# Shaping a minibinder against a tetratricopeptide repeat protein

The target is a tetratricopeptide repeat protein from Pseudomonas.

Target sequence: MQHWKRTIEQANRCFSLGEWVEARELYLQALALAQVLFERWPDVDEAVAACVISHHNLADLHLSLGQPEESAEYLCAIHQHLLQTMQSKRLTPALREAALRHSSKTYAELLSFISEHGEYPRTHRLLNSSSEHTRSSLQRHSATHSGLFYGAH

Starting minibinder: SGLFTRVLKKFGLSEEQKEVLSDFADEFDEKLANSPDKDEVAVKFYYYALKFMEGDLSAVKEIEKLKEKYVD

Predicted complex (target, then binder):
């Protein structure tokens, strides 16, 4: 946790200063660290939060670089990771429950992304397959418009 | 499956990209299972796999260097 925390704080400073290349490199290192330690970290909420923050901060960076498709990939990757964690018989109940608790945030971030940036193939497939909402495709809008969400599926 | 194979599966790599990296993951899982360096190598492997996913083909050469240093 301390190594990850120092790395994320350094990345955040670079991001705030507009040092995009260095910020991205540090966020990728933080993400890698969080993923390797995911099943070994004593505090399950910290383990899940480190993964979520690392992915979400990379998604935000890619939006600042004008790269919404890359941003969508990171948002989908972490949400799918938490869904898979909740269903994994190999993992501890504590870790599965932590993934469930954090999955509401990753879901909300996906919906916010689609509202602002439109739907991408992976966002559509992920949200439609995981939801009982009656499925109309989410209405895609330009960057200057918001659309009505149909439960993202 | 071992740590390196699980790490490789957690991200949105294409099947073609996974095919390129899968032999590395299998060898690292086999050779580093009880190594004190396992976590350090796994972090670097995952980092370079992410760079490879985003189009940096030199990342495979960096993974080859990891294998040379820690496995060979």
């Amino acid at each position: 946790m301390q190594h990850w925390k120092r790395t994320i704080e350094q990345a955040n400073r670079c991001f705030s200063l507009g040092e995009w290349v260095e910020a991205r490199e540090l966020y990728l290192q933080a993400l890698a660290l969080a993923q390797v330690l995911f099943e070994r970290w004593p505090d399950v909420d910290e383990a899940v939060a480190a993964c979520v923050i690392s992915h979400h901060n990379l998604a935000d960076l890619h939006l600042s670089l004008g790269q919404p498709e890359e941003s969508a990939e990171y948002l989908c990757a972490i949400h799918q990771h938490l869904l898979q964690t909740m269903q994994s018989k190999r993992l501890t109940p504590a870790l599965r429950e932590a993934a469930l608790r954090h999955s509401s945030k990753t879901y909300a971030e996906l919906l916010s992304f689609i509202s602002e940036h439109g739907e991408y193939p992976r966002t559509h497939r992920l949200l439609n397959s995981s939801s009982e909402h009656t499925r109309s495709s989410l209405q895609r809008h330009s960057a200057t418009h918001s659309g009505l969400f149909y439960g993202a599926h | 499956s071992g740590l390196f194979t699980r790490v490789l599966k957690k991200f949105g790599l294409s099947e073609e990209q996974k095919e390129v990296l899968s032999d590395f993951a299998d060898e690292f899982d086999e050779k580093l299972a009880n190594s004190p360096d396992k976590d350090e190598v796994a972090v670097k492997f995952y980092y370079y796999a992410l760079k490879f996913m985003e189009g940096d083909l030199s990342a495979v050469k960096e993974i080859e260097k990891l294998k040379e240093k820690y496995v060979d």

All structures and binding outcomes here are computed predictions, with no measurements behind them.

## Helix contacts along the target surface

Trial 1 makes two substitutions in binder helix 3, A42V and Y47F. Ala42 rests on target Val36, while Tyr47 lies against target Leu28 and Gln29 and hydrogen-bonds to Glu25. The prediction is probably a worse binder, so the start remains the working design. No reliable pose emerges; crowding at position 42 or loss of the tyrosine hydroxyl could be responsible.

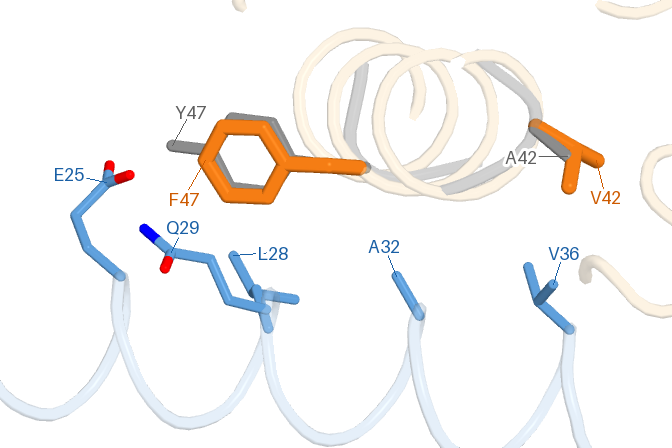
Y47F and A42V near target Glu25, Leu28 and Val36, with old side chains gray, new ones orange and target residues blue. In every panel, a dashed line is a polar contact in that particular model; a bond that most other predictions lack is treated as absent in the text.

Trial 2 pairs R6I in helix 1 with V43N in helix 3. Arg6 forms a salt bridge with target Glu39, and Val43 covers target Ala32, Leu33 and Val36. The predicted call: worse. The binding geometry is uncertain, but a polar amide probably suits this hydrophobic patch poorly.

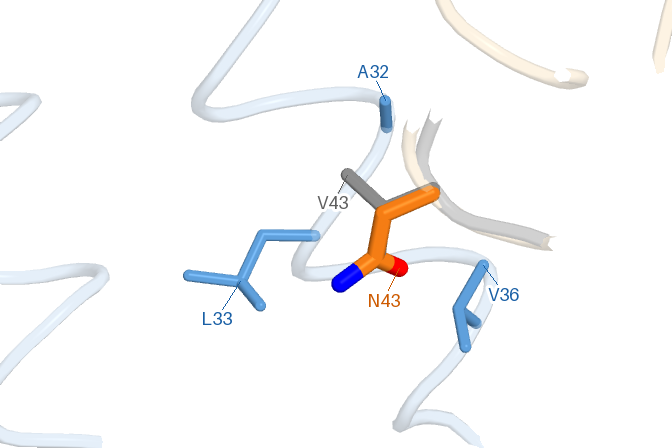
V43N, overlaid on the earlier pose, beside target Ala32, Leu33 and Val36.

Trial 3 tries V43M at the same patch, with K10M replacing a helix 1 lysine that touches target His81. The variant is predicted to bind more loosely than the working design. It cannot be placed with confidence, and methionine, though hydrophobic, may be too long for position 43.

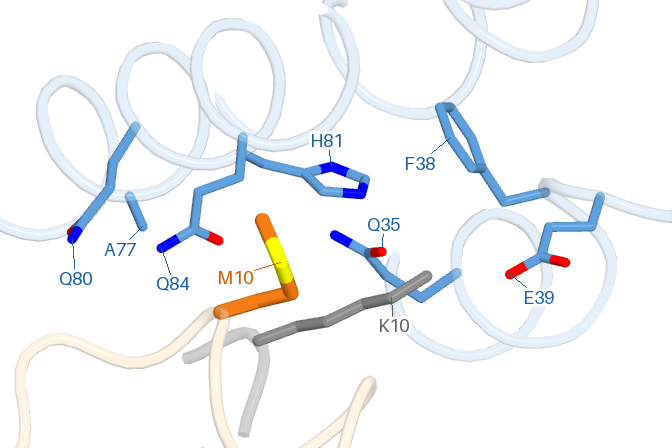
K10M near target Gln35, His81 and Gln84.

Trial 4 combines Y47E, beside target Glu25, with L50F, where helix 3 meets target Leu28 and Leu31. By prediction, this is probably a poorer binder. Without a dependable pose, we can only suspect repulsion between the glutamates or an oversized ring at position 50.

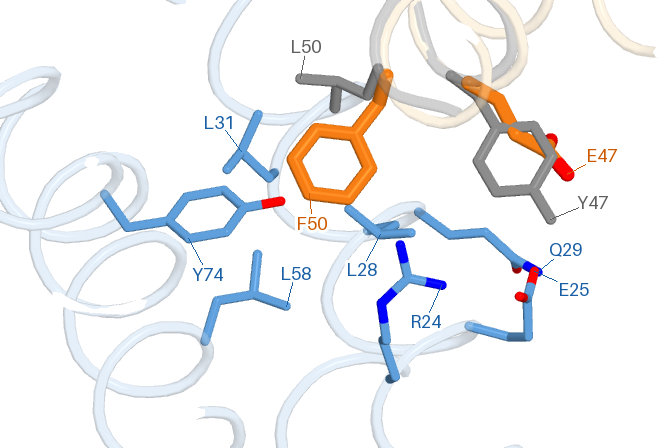
Y47E and L50F, overlaid on the earlier pose, near target Glu25, Leu28 and Leu31.

Trial 5 replaces that tyrosine through Y47Q and adds D39F in helix 3, where Asp39 pairs with target Arg40. The computed call: worse. The complex is poorly defined, but phenylalanine cannot make the salt bridge, which may contribute.

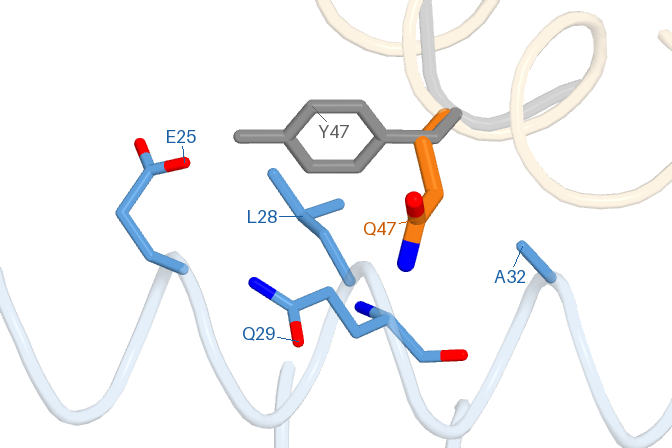
Y47Q, overlaid on the earlier pose, near target Glu25, Leu28 and Gln29.

## The loops and the charged edges

Trial 6 makes G12E and E54V. The loop residue Gly12 grazes target Arg122; Glu54, in helix 3, pairs with target Arg24 and hydrogen-bonds to Tyr74. The model suggests a probably weaker binder. It offers no trustworthy pose, though valine can supply neither of those polar interactions.

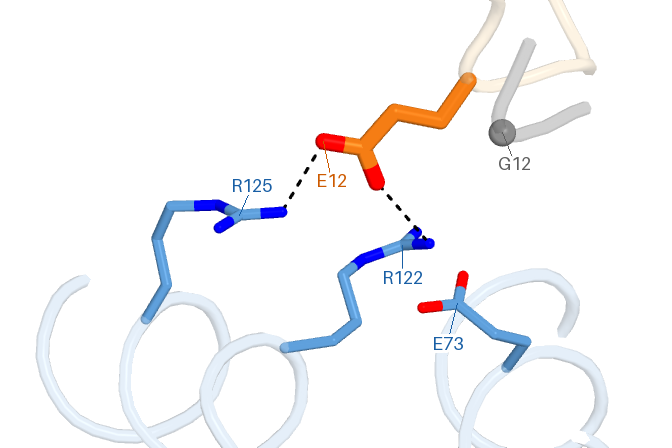
G12E near target Glu73, Arg122 and Arg125.

Trial 7 brings K10N and D56E. Lys10 leans on target His81, while Asp56, in a loop, has no stable target partner. The variant is predicted to bind far more tightly and becomes the working design. Binder Asn10 makes only glancing contacts, but Glu56 forms a salt bridge with target Arg24, despite the nearby negative charge of target Glu25. Binder Met53 also meets target Tyr74, and binder Glu54 gains a hydrogen bond to target His62. Glutamate's extra methylene plausibly provides the needed reach, although neither substitution is tested alone.

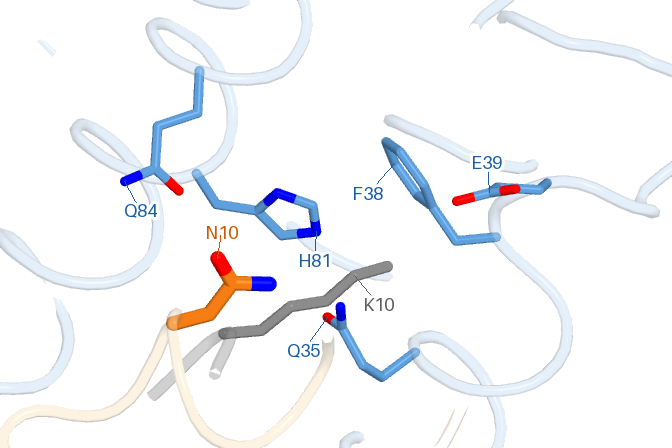
K10N near target Gln35, His81 and Gln84.

Trial 8 places tyrosines through A42Y, facing target Val36, and E56Y, at the bridge to target Arg24. The prediction is probably a much worse binder. No convincing pose results. Position 56 loses its charge, and position 42 may lack room for a ring.

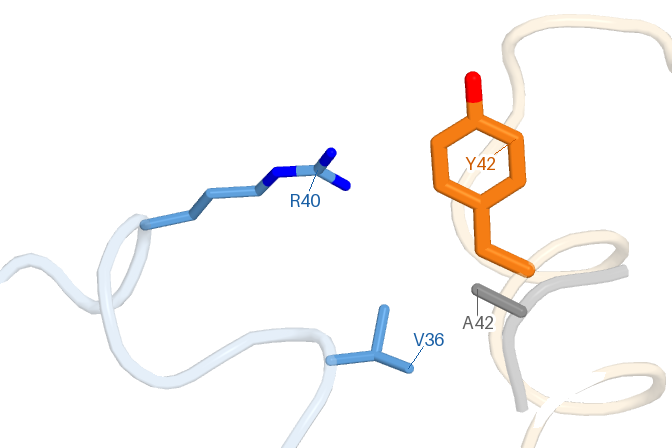
A42Y beside target Val36 and Arg40.

Trial 9 makes N10S and G12R. Asn10 brushes target Gln35, Ala77, His81 and Gln84, and Gly12 skims target Glu73 and Arg122. The predicted call: far worse. Ser10 still touches the target only lightly, while Arg12 presses against target Arg122, where like charges probably repel. Binder Met53 also leaves target Tyr74.

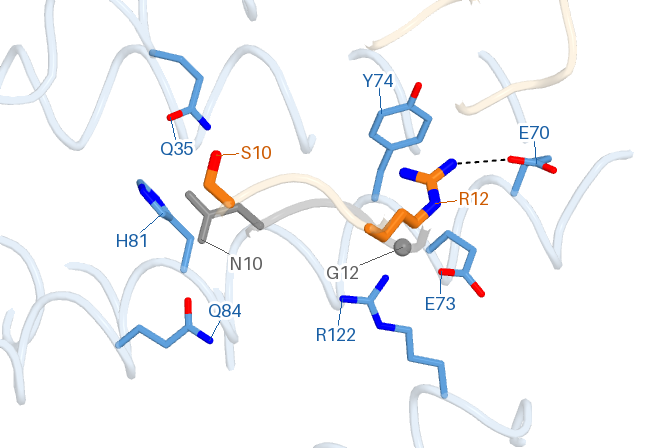
G12R and N10S with target Gln35, Glu73, His81 and Arg122.

Trial 10 puts the opposite charge in that loop with G12D, alongside D39Q, where Asp39 contacts target Val36 and Arg40. Binding is expected to be far looser than for the working design. The pose is unresolved, but glutamine gives up a salt bridge. Variants with either charge at position 12 fare badly, so the loop may need glycine's small size or flexibility.

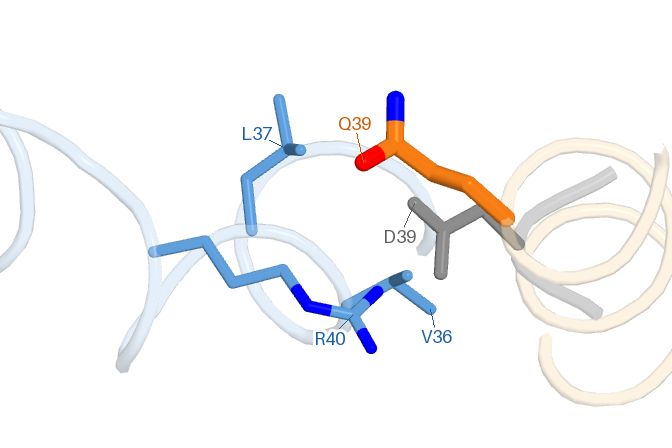
D39Q beside target Val36, Leu37 and Arg40.

## Helix 1 and the neighboring face of helix 3

Trial 11 combines R6N and Y47V. Arg6 pairs with target Glu39 but also lies against positively charged target Arg90; Tyr47 contacts target Glu25, Leu28 and Gln29. By prediction this is probably a better binder, and both substitutions enter the working design. Asn6 has no lasting target contact, Val47 keeps the packing against target Leu28 and Gln29, and binder Asn10 gains target Ala77 and a hydrogen bond to Gln80. Relief of arginine repulsion may help. The tyrosine's hydrogen bond appears dispensable, and compact valine may fit where phenylalanine, glutamate and glutamine do not.

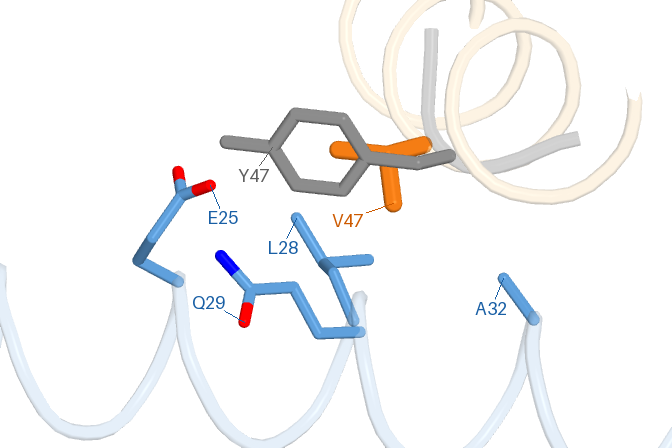
Y47V beside target Glu25, Leu28 and Gln29.

Trial 12 makes F11I and L50V. Phe11, in helix 1, rests on target Glu73, Tyr74 and Ala77, and Leu50 on target Leu28 and Leu31. The computed call: worse. Ile11 makes no persistent contact, and Val50 only grazes target Leu28 and Tyr74. Valine is probably too short to span the leucine pair.

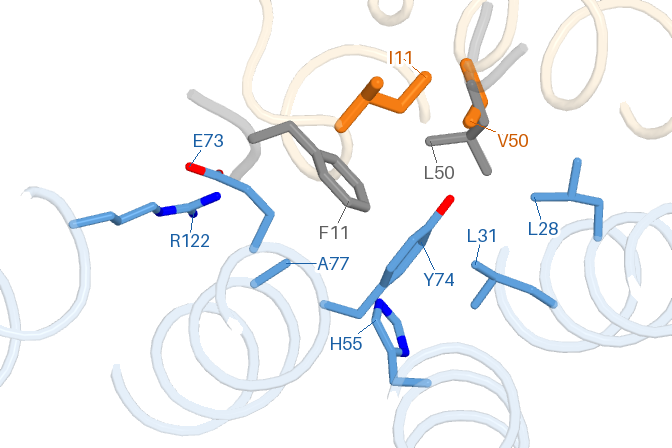
L50V and F11I with target Leu28, Leu31, Tyr74 and Ala77.

Trial 13 replaces the same phenylalanine through F11E and adds A42L, where alanine now just brushes target Val36. The variant is predicted to bind far more loosely than the working design. Glu11 scarcely reaches target Arg122. Leu42 settles on target Val36, but binder Leu3 loses its contact there. An acid near target Glu73 may be unfavorable, and bulk at position 42 may disturb helix 1.

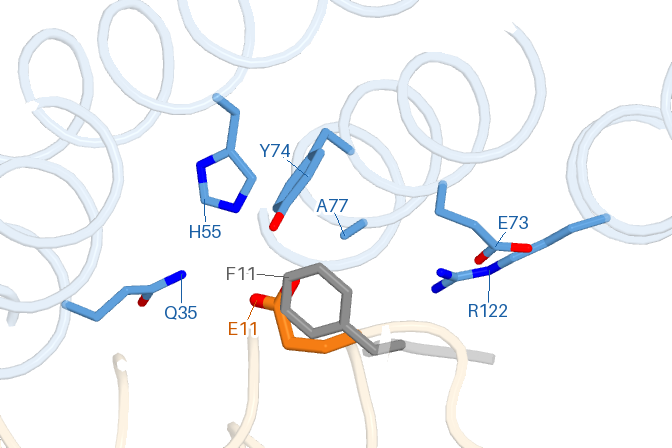
F11E near target Glu73, Tyr74, Ala77 and Arg122.

Trial 14 pairs N10Y with E56A. Asn10 now hydrogen-bonds to target Gln80 and Gln84, and Glu56 bridges to target Arg24. The prediction is probably a much poorer binder. Tyr10 finds hydrogen bonds to target Gln35 and His55, but Ala56 has no steady partner, and binder Gly12 loses a backbone hydrogen bond to target Glu73. The new contacts apparently cannot repay these losses.

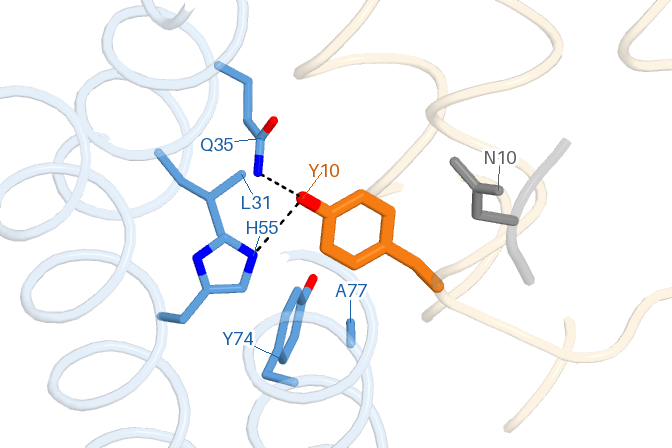
N10Y near target Gln35, His55 and Tyr74, with the old binder overlaid on the new pose.

Trial 15 makes E54D and E56H. Both glutamates pair with target Arg24, and Glu54 also hydrogen-bonds to target His62 and Tyr74. The predicted call: far worse. Asp54 keeps only the salt bridge, and His56 holds no stable contact. This edge seems to need reach as well as negative charge.

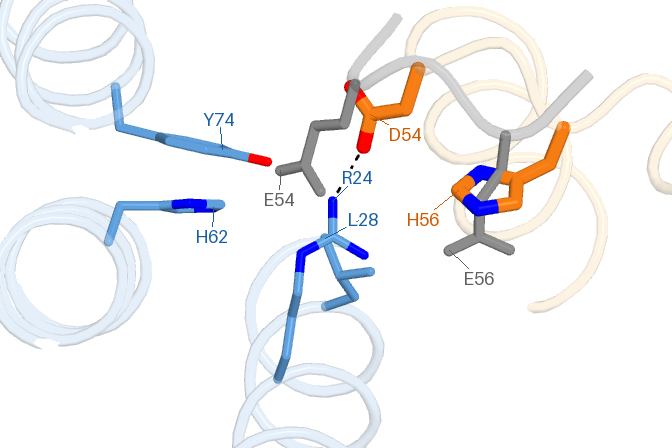
E54D and E56H near target Arg24, His62 and Tyr74.

Trial 16 tries N10V, at the hydrogen bonds to target Gln80 and Gln84, and V43I, over target Ala32, Leu33 and Val36. By prediction the change is probably neutral, and it is not kept. Val10 rests on target Gln35 and His81, so packing may substitute for the amide's bonds. Ile43 retains valine's contacts, consistent with a preference for beta-branched hydrophobic residues there.

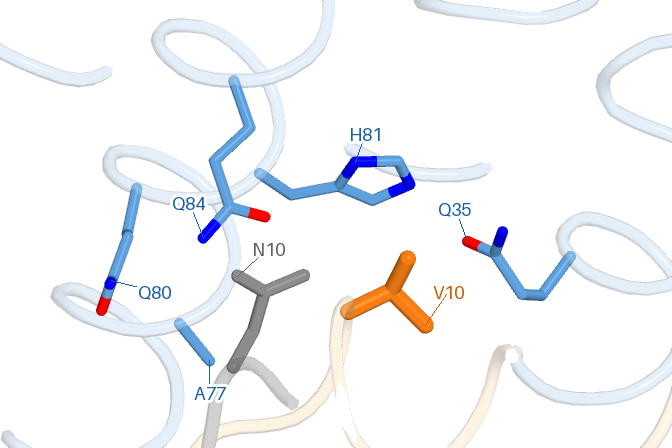
N10V near target Gln35, Gln80, His81 and Gln84.

Trial 17 introduces F11R and K51R. Phe11 lies on target Glu73, Tyr74 and Ala77; Lys51, in helix 3, pairs with target Glu25 and touches Leu28. The computed call: about the same, so the working design stands. Arg11 keeps target Ala77 and hydrogen-bonds to target His55, perhaps compensating for the ring. Arg51 preserves lysine's contacts, though close to the like charge of target Arg24.

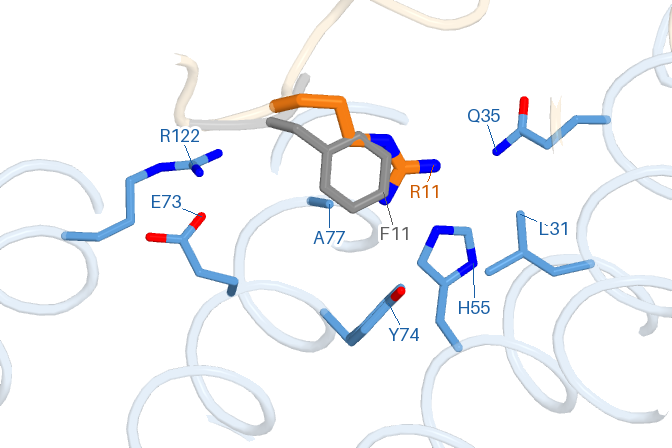
F11R near target His55, Tyr74 and Ala77.

Trial 18 changes that phenylalanine through F11L, together with Y46T in helix 3, where Tyr46 covers target Ala32 and Gln35. The variant is predicted to bind more tightly and becomes the working design. Thr46 keeps target Ala32, while binder Leu11 and Val7 now meet target Gln35. Binder Asn10 trades its hydrogen bond with target Gln80 for one with His81, and the binder's Gly12 backbone bonds to target Arg122. Smaller side chains may let helix 1 settle more favorably.

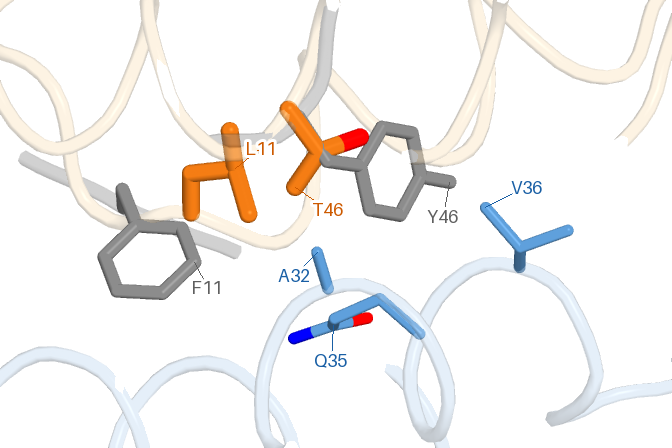
F11L and Y46T near target Ala32, Gln35 and Val36, with the old binder overlaid on the new pose.

Trial 19 makes S14Q, at a loop position without a regular target partner, and M53F, where helix 3 touches target Tyr74. The prediction is probably a neutral change, and neither is retained. Gln14 stays unengaged. Phe53 adds target Glu73, but binder Val43 loses target Ala32, so gains and losses may cancel.

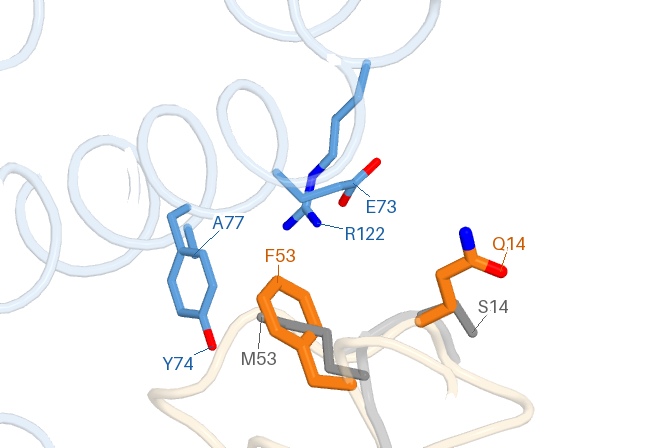
M53F and S14Q with target Glu73, Tyr74, Ala77 and Arg122.

## The interface as a whole

The best design comes from trial 18 and carries R6N, K10N, F11L, Y46T, Y47V and D56E. It has a confidently modelled interface and is predicted to bind far better than the start.

Final sequence: SGLFTNVLKNLGLSEEQKEVLSDFADEFDEKLANSPDKDEVAVKFTVYALKFMEGELSAVKEIEKLKEKYVD

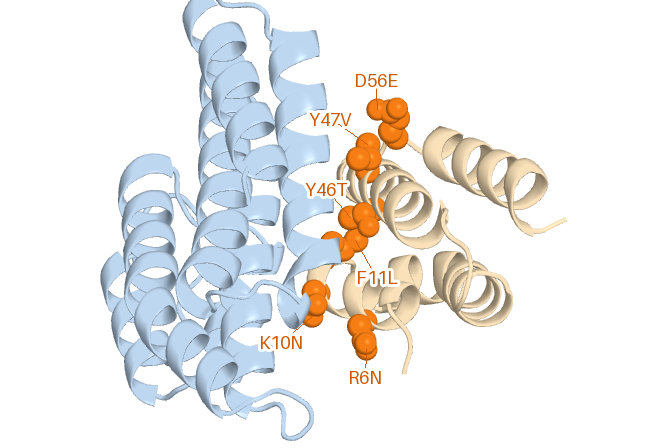
The final complex, with the target pale blue, the binder pale orange and side chains that differ from the start as orange spheres.

Because substitutions come in pairs, preferences at single positions remain inferences. The predictions favor a compact, mostly hydrophobic helix 3 face along target Leu28 to Val36: alanine at binder position 42, valine or isoleucine at 43, threonine at 46, valine at 47 and leucine at 50. Complementary charges flank it, with binder Asp39 against target Arg40, lysine or arginine at 51 against target Glu25, and binder Glu54 and Glu56 against target Arg24. Helix 1 is more tolerant, with Asn6, Asn10 and Leu11 the favored set, followed by Gly12 in the loop.

The predictions argue against enlarging binder position 42, placing a polar or long side chain at 43, putting an acid at 11 or any charge at 12, and shortening or neutralizing the acids that reach the target's arginines.